Designing a small binder for a DUF1493 protein

How does a small protein hold a surface that is partly greasy and partly acidic? This site, on a DUF1493 domain-containing protein from Enterobacterales, offered an exposed strand and a hydrophobic loop beside a cluster of carboxylates. A partner had to satisfy backbone, cover nonpolar side chains and accommodate negative charge all at once.

The target sequence: METVSDKEIQAMILKELPLMTSFTLKIQTPDIDSPLQETFEAEDIAEMAQALFRHFGTEHSCFDLAAYYPWKTSGWFSRKPVIQDKPPLTIRMFVASVKAGRWSSG

The starting binder, 75 residues long: QLVFKSQRSASNPAIFGKSYITLKPEEKNGKDIIIARFYYKGIVVEFEFEALSEETILKNILEAKKYFIKKFILQ

In silico complex, binder last:
Amino acid sequence: METVSDKEIQAMILKELPLMTSFTLKIQTPDIDSPLQETFEAEDIAEMAQALFRHFGTEHSCFDLAAYYPWKTSGWFSRKPVIQDKPPLTIRMFVASVKAGRWSSG
Amino acid sequence: QLVFKSQRSASNPAIFGKSYITLKPEEKNGKDIIIARFYYKGIVVEFEFEALSEETILKNILEAKKYFIKKFILQ
């Protein structure tokens, strides 16, 4: 089995996710530990994950986006902190799963 | 050519007061296209255009942004 660097795995994850920019068109790269649910829709994550797991041969029978969505949001009327009842889903989790050969975080 | 695709509530919206754009290359009917999604206060507006050149892509993004700001922010 070939050894794969974290950088190579992360590069593919970022390639398969939609490119994020500000309204001034400055590229914004997601932090490896930030919840992807804050920025990306479940559909986008599913498409990236499918491509990623297929490419690296990652066993993913345990991968279920229902465990991570819906992600709660503030309405623009709300002043209360948003409390999530789903765990964060991060780039680091995908990198770790590819290296382990299986999805193990959920 | 710039095409308005949809307007919807985001299933995973930006934090209140935050706005951003995502660009996703896709293939449609043998043509390379860009899906541009504009996020603003939990609203998502999608545009689609053909990815012919870097210059044309930028032009279409700026046109979509102008439309979005006029229709959804400055109203």
């Amino acid at each position: 089995m070939e050894t794969v660097s974290d950088k190579e795995i992360q590069a593919m994850i970022l390639k398969e996710l939609p490119l994020m920019t500000s309204f001034t068109l400055k590229i914004q790269t997601p932090d490896i530990d930030s919840p992807l649910q804050e920025t990306f829709e479940a559909e986008d994550i599913a498409e990236m994950a499918q491509a990623l797991f297929r490419h690296f041969g990652t066993e993913h029978s345990c991968f279920d986006l229902a465990a991570y969505y819906p992600w709660k949001t503030s309405g623009w009327f709300s002043r209360k902190p948003v409390i999530q009842d789903k765990p964060p889903l991060t780039i680091r989790m995908f990198v770790a799963s590819v290296k382990a050969g299986r999805w193990s975080s959920g | 050519q710039l095409v308005f695709k949809s307007q919807r509530s985001a299933s995973n919206p930006a934090i209140f007061g935050k706005s951003y754009i995502t660009l996703k290359p896709e293939e449609k009917n043998g043509k390379d296209i860009i899906i541009a999604r504009f996020y603003y206060k939990g609203i998502v507006v999608e545009f689609e255009f053909e990815a012919l050149s870097e210059e044309t892509i930028l032009k279409n993004i700026l046109e979509a942004k102008k439309y979005f700001i006029k229709k959804f922010i400055l109203q």

Nothing was measured in a lab; structures and outcomes alike were computer predictions.

At the start, the binder's second strand paired with the target's strand at L19 and T21. Several binder side chains gathered around the target's F23, while others reached the target's acidic E41, D44 and E47. Each design added a pair of mutations to the best binder so far, which we will call the working design.

1. With I to Q at position 21 and L to Y at position 62, predicted association deteriorated sharply. The binder's I21, in the second strand, had hydrogen-bonded through its backbone to target T21 and rested against target F23. Its helical L62 had only grazed target L25. The mutant could not be placed reliably, but a polar amide plausibly made a poor neighbour for the F23 ring.

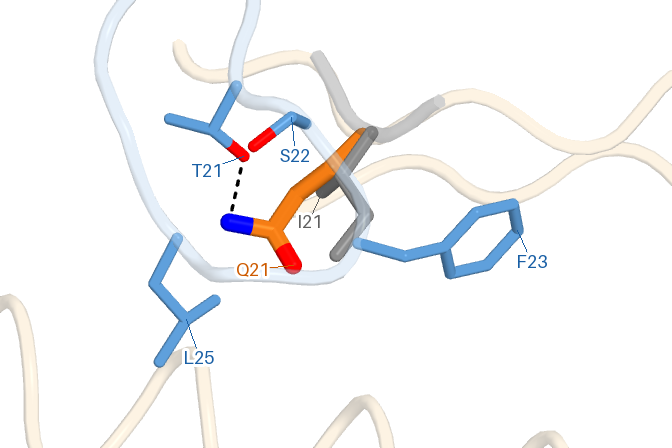
I to Q at position 21 near target T21, F23 and L25, with the old side chain gray, the new one orange and target residues blue. Throughout, dashed lines are the polar contacts of just the one model drawn; only those that persist from model to model count as bonds in the text.

2. We next compared I to P at position 21, plus L to I at position 58, with the working design, and the computed outcome was strongly negative. No dependable complex emerged. Proline lacks the backbone NH used in strand pairing, which made it a likelier cause than the conservative change at helical position 58, on the fringe of target L25.

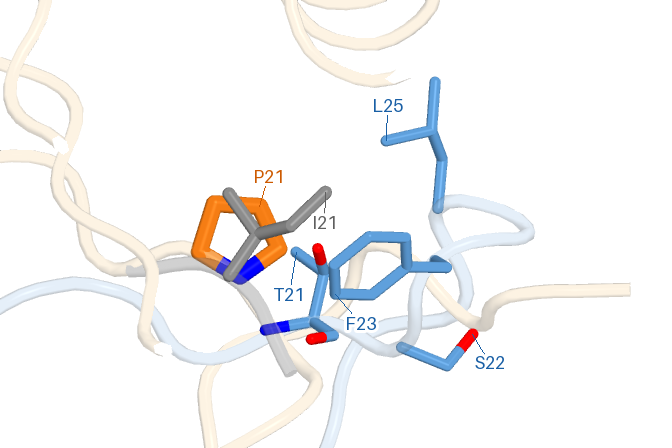
I to P at position 21, laid onto the earlier pose, near target T21 and F23.

3. The mutant with N to R at position 12 and K to V at position 24 was classed as reducing predicted affinity. The binder's loop residue N12 had hydrogen-bonded to the target backbone at Q37 and F40, and its strand residue K24 had formed salt bridges with target D44 and E47. The new arrangement was uncertain. Valine could not supply that charge, and arginine may have been too long for the asparagine's place.

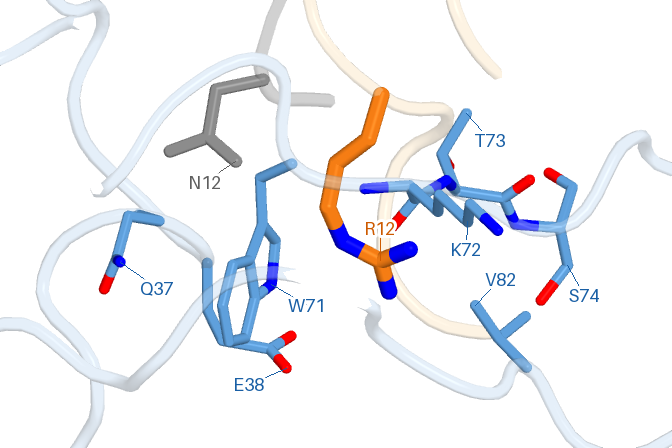
N to R at position 12, laid onto the earlier pose, near target Q37, E38 and W71.

4. When R to K at position 8 and I to V at position 21 were applied, binding was expected to weaken. Both were conservative, yet the model found no convincing placement. Lysine may have reproduced the first strand's salt bridge to target E41 imperfectly, or valine, one carbon shorter than isoleucine, may have covered less of target F23.

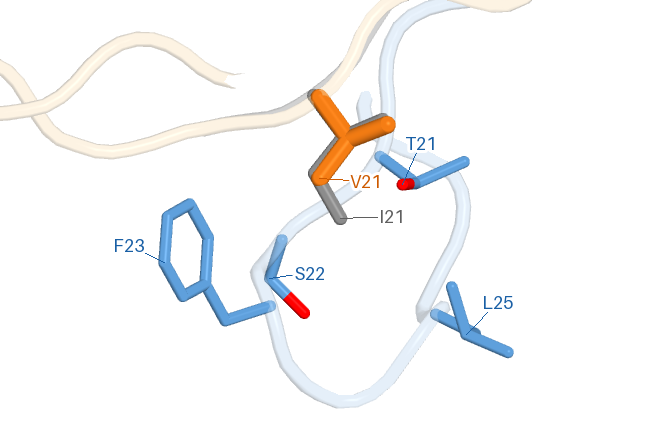
I to V at position 21 near target T21 and F23.

5. With S to Q at position 19 and I to G at position 21, modelled association fell steeply. Both original residues had touched target F23, from the loop and the strand respectively. The mutant's geometry stayed unresolved. Glycine removed the side chain altogether and favors strands poorly, so packing and pairing could both have suffered.

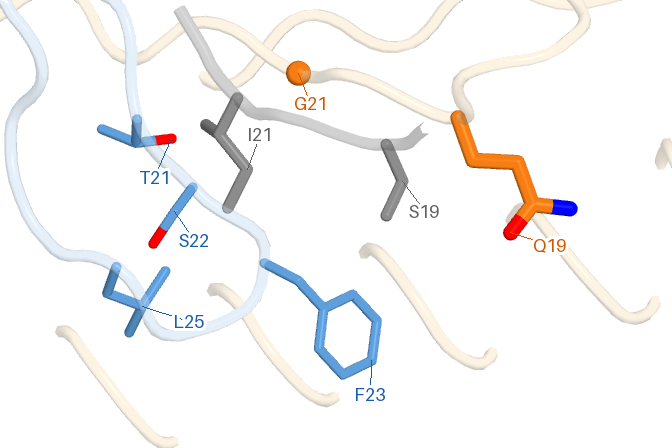
I to G at position 21 and S to Q at position 19 near target T21 and F23.

6. For N to D at position 12 with I to Y at position 21, the computed effect on binding was heavily negative. There was no trustworthy structure to inspect. Aspartate lost the amide that could donate hydrogen bonds to the target backbone, and brought negative charge to an acidic site. Tyrosine may have been too bulky beside target F23.

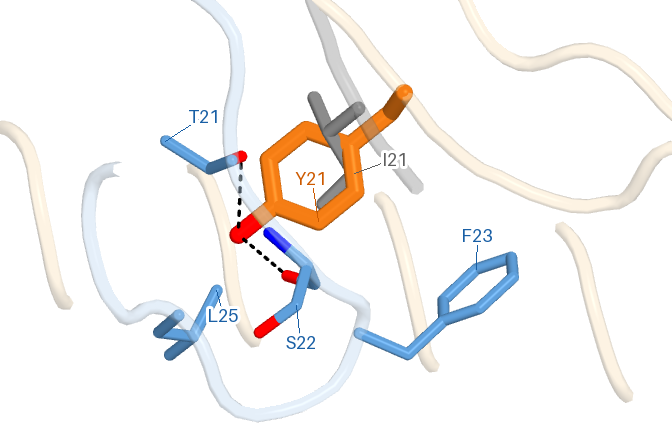
I to Y at position 21 near target F23 and L25.

7. The combination of F to H at position 16 and I to R at position 21 greatly reduced predicted affinity. The binder's loop residue F16 had leaned on target W76. Both mutations made hydrophobic contact residues more polar, a possible explanation, although the complex was too uncertain to confirm it.

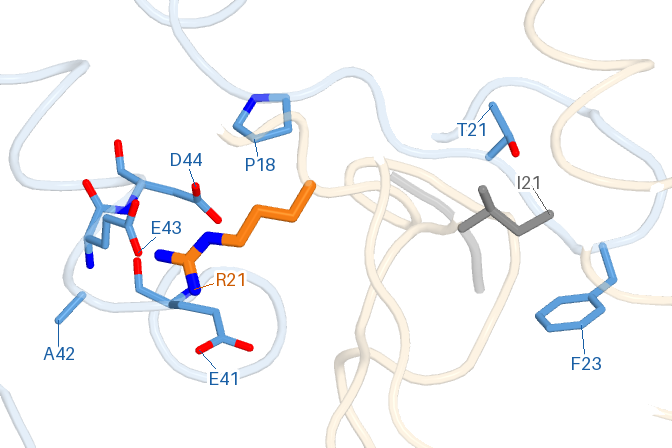
I to R at position 21, laid onto the earlier pose, with target T21, F23, E41 and D44.

8. When A to I at position 10 and L to F at position 23 were applied, binding was expected to persist about unchanged. Loop position 10 made no lasting contact either way. The binder's new phenylalanine kept the backbone bond and packing with target L19 and also reached target T21 and L25, while binder N12 lost touch with target Y69. The broader contact brought no net gain, so the starting binder remained the working design.

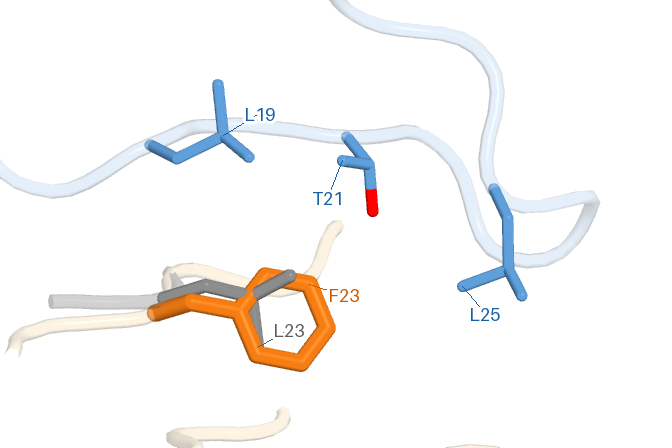
L to F at position 23 with target L19, T21 and L25.

9. With L to R at position 62 and K to Q at position 65, both in the helix, predicted association deteriorated. Arginine only brushed target L25, as leucine had. Glutamine preserved the hydrogen bond to the backbone of target F23 but no longer packed against that residue, suggesting that lysine's long carbon chain had been useful cover.

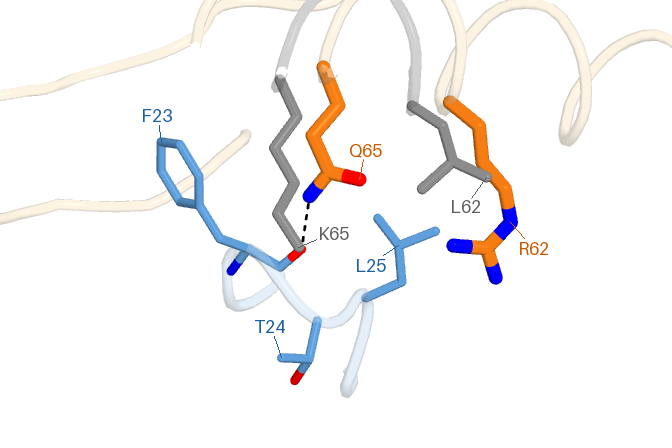
K to Q at position 65 and L to R at position 62 near target F23 and L25.

10. Against the working design, S to K at position 11 with S to P at position 19 was computed as positive for binding. S11 had hydrogen-bonded to target E41; lysine lay against that residue, with a backbone hydrogen bond but no salt bridge. Proline retained the contact with target F23 and may have stiffened the loop. Binder N12 gained a bond to the backbone of target T39 while leaving target Y69, and binder P13 settled against target E38 and W71. Both mutations were carried forward.

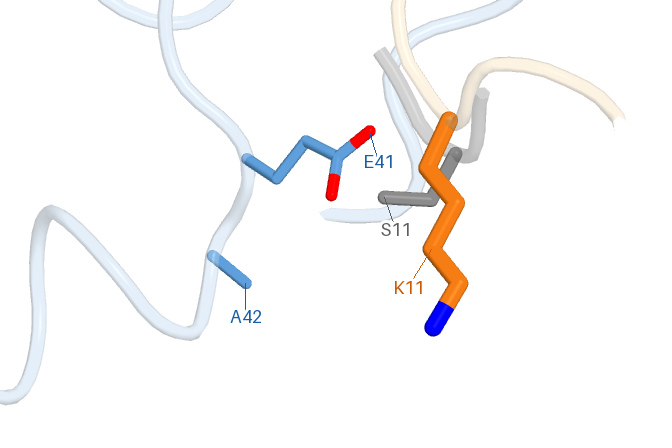
S to K at position 11 with target E41 and A42.

11. The mutant with P to A at position 13 and E to K at position 26 was classed as enhancing predicted affinity. Alanine gave up proline's contacts with target W71 and T73, kept target E38, and made a backbone hydrogen bond to target Q37, perhaps through its newly available NH. In the second strand, E26 had sat near the like charge of target E47; lysine turned that into a salt bridge. Either could explain the gain, and both joined the working design.

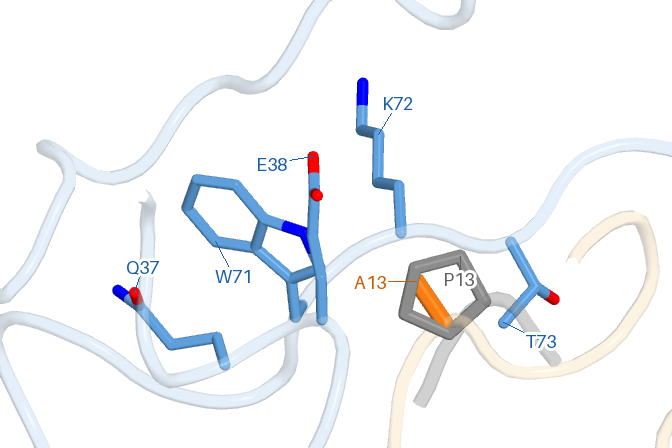
P to A at position 13 with target Q37, E38, W71 and T73.

12. When I to S at position 15 and Y to F at position 20 were applied, binding was expected to strengthen. Serine dropped isoleucine's faint contact with the target loop from S74 to W76. Phenylalanine stayed against target M20 and T39, without tyrosine's hydrogen bond to the T39 backbone. Binder A13 and A14 now formed backbone bonds with target E38, and binder F16 reached target T73, although some packing on target E38 and E41 was lost. A better-seated loop may have outweighed the losses. We kept both.

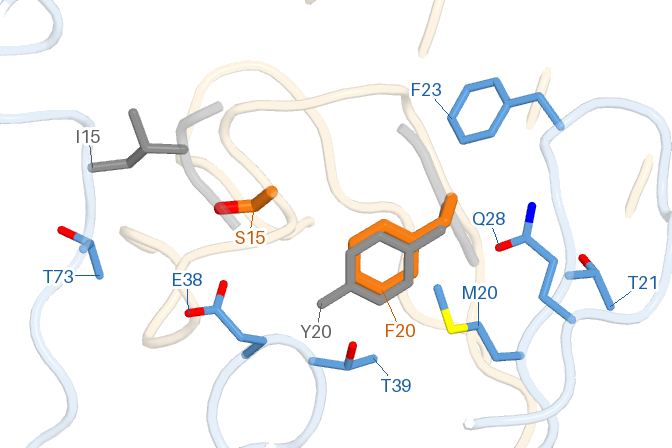
Y to F at position 20 and I to S at position 15 with target M20, E38, T39 and T73.

13. With L to F at position 23 and F to H at position 38, modelled association declined. Phenylalanine at 23 again reached target T21 and L25, keeping the backbone bond to target L19 but not the packing there. In the third strand, histidine lost F38's contact with target F23. That loss was the likelier cause, since the mutation at 23 had been tolerated in design 8, albeit in a different background.

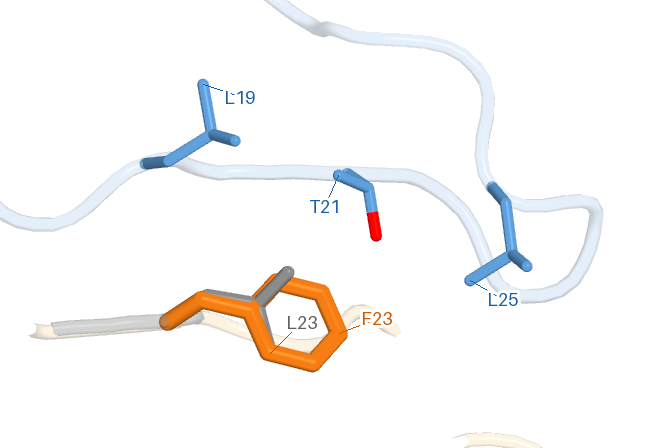
L to F at position 23 among target L19, T21 and L25.

14. For F to L at position 16 with F to V at position 38, the computed outcome was negative. Leucine met target E38 instead of T73 and G75, and binder A13 moved its backbone bond from target E38 to Q37. Valine still touched target F23, but binder F68 no longer did, and binder T22 left target P18. The smaller side chains apparently let the interface shift.

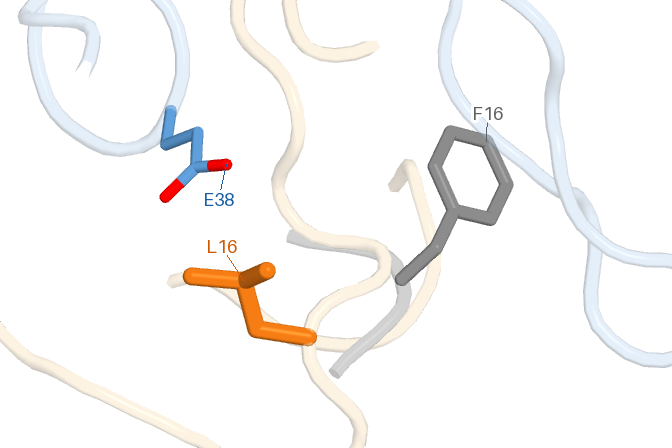
F to L at position 16 near target E38, with the old binder laid onto the new pose.

15. The mutant with F to Y at position 20 and R to V at position 37 showed a large drop in predicted affinity. Tyrosine restored its hydrogen bond to the backbone of target T39, while valine abolished the third strand's salt bridge to target D44. Binder K11 and N12 also lost their hydrogen bonds to target E41 and T39. Because earlier working designs had carried tyrosine, suspicion fell mainly on the missing arginine.

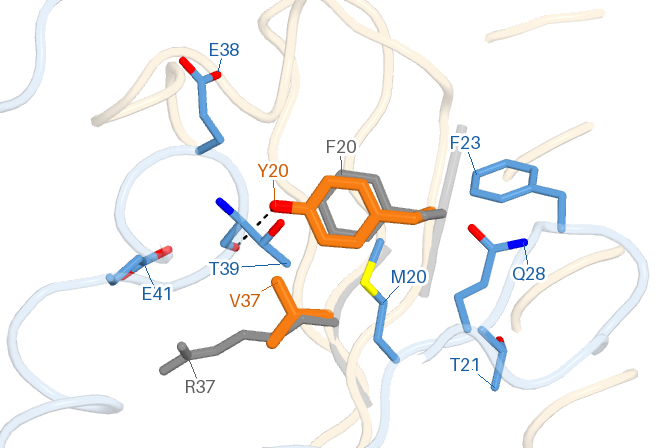
F to Y at position 20 and R to V at position 37, with target M20, T39 and E41.

16. When N to L at position 12 and F to R at position 38 were applied, binding was expected to weaken greatly, and no credible pose was found. Leucine's side chain could not replace asparagine's in bonding to the backbone of target T39, and arginine put a charge where a ring had met target F23. Each was a plausible mismatch.

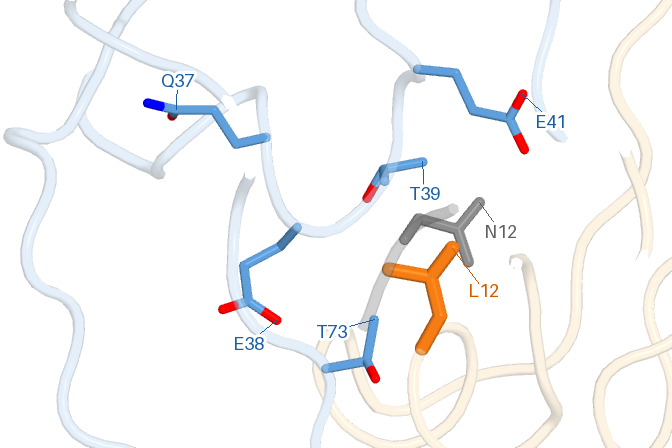
N to L at position 12, laid onto the earlier pose, near target E38, T39 and E41.

17. With S to A at position 15 and F to A at position 16, predicted association worsened. The alanines merely skimmed target E38 and S74, respectively, and the phenylalanine's packing on target T73 and G75 disappeared. So did the backbone bonds from binder A13 and A14 to target E38, hinting that the ring had helped position the loop.

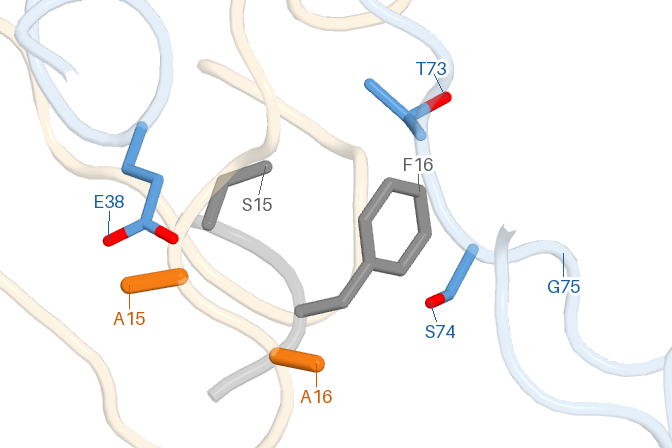
F to A at position 16 and S to A at position 15 near target E38, T73, S74 and G75.

18. Compared with the working design, R to Y at position 8 with F to M at position 38 was computed as negative for binding. Tyrosine hardly reached target E41, so the salt bridge went, and binder K11 lost its bond to the same residue. Methionine maintained contact with target F23, though perhaps less snugly than a ring. The costs could not be separated.

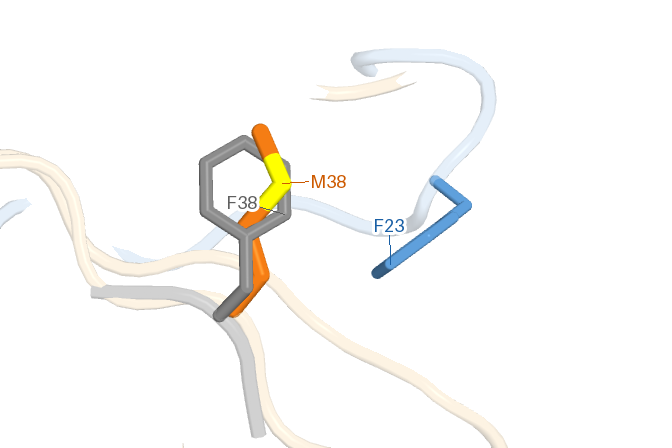
F to M at position 38 with target F23.

The best binder was therefore design 12, which carried the mutations of designs 10, 11 and 12. Its interface was confidently modelled, and its predicted binding was far better than at the start.

Its sequence: QLVFKSQRSAKNAASFGKPFITLKPKEKNGKDIIIARFYYKGIVVEFEFEALSEETILKNILEAKKYFIKKFILQ

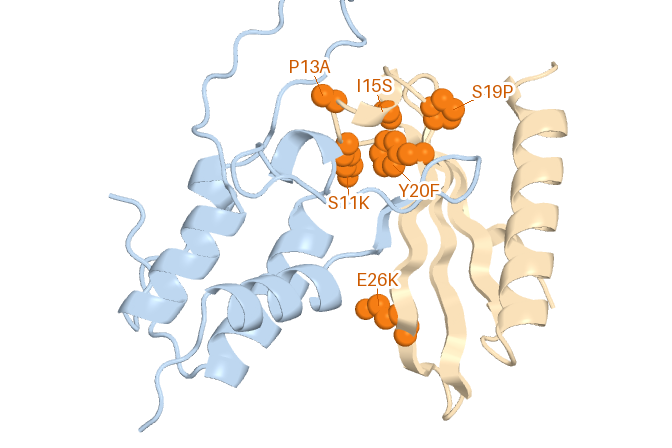
The final complex, with the target pale blue, the binder pale orange and side chains that differ from the start as orange spheres.

So what did this target want? Since mutations came in pairs, single-position preferences remained inferences. The predictions favored a binder strand paired with target L19 and T21, with isoleucine at binder position 21, leucine at 23 and phenylalanine at 20. They favored enclosing target F23 with binder P19, I21, F38, F68 and the carbon chain of K65. Every design replacing I21 or F38 fared worse.

For the acidic patch, they favored positive side chains on the binder: R8 for target E41, K24 and R37 for target D44, and K24 and K26 for target E47. In the binder's loop, they favored K11, a hydrogen-bonding N12, small residues at 13 to 15 allowing backbone bonds to target E38, and a full ring at 16. They argued against breaking the paired strand, shrinking the groups around target F23 or making them polar, placing acid beside acid, and trading salt bridges for uncharged side chains.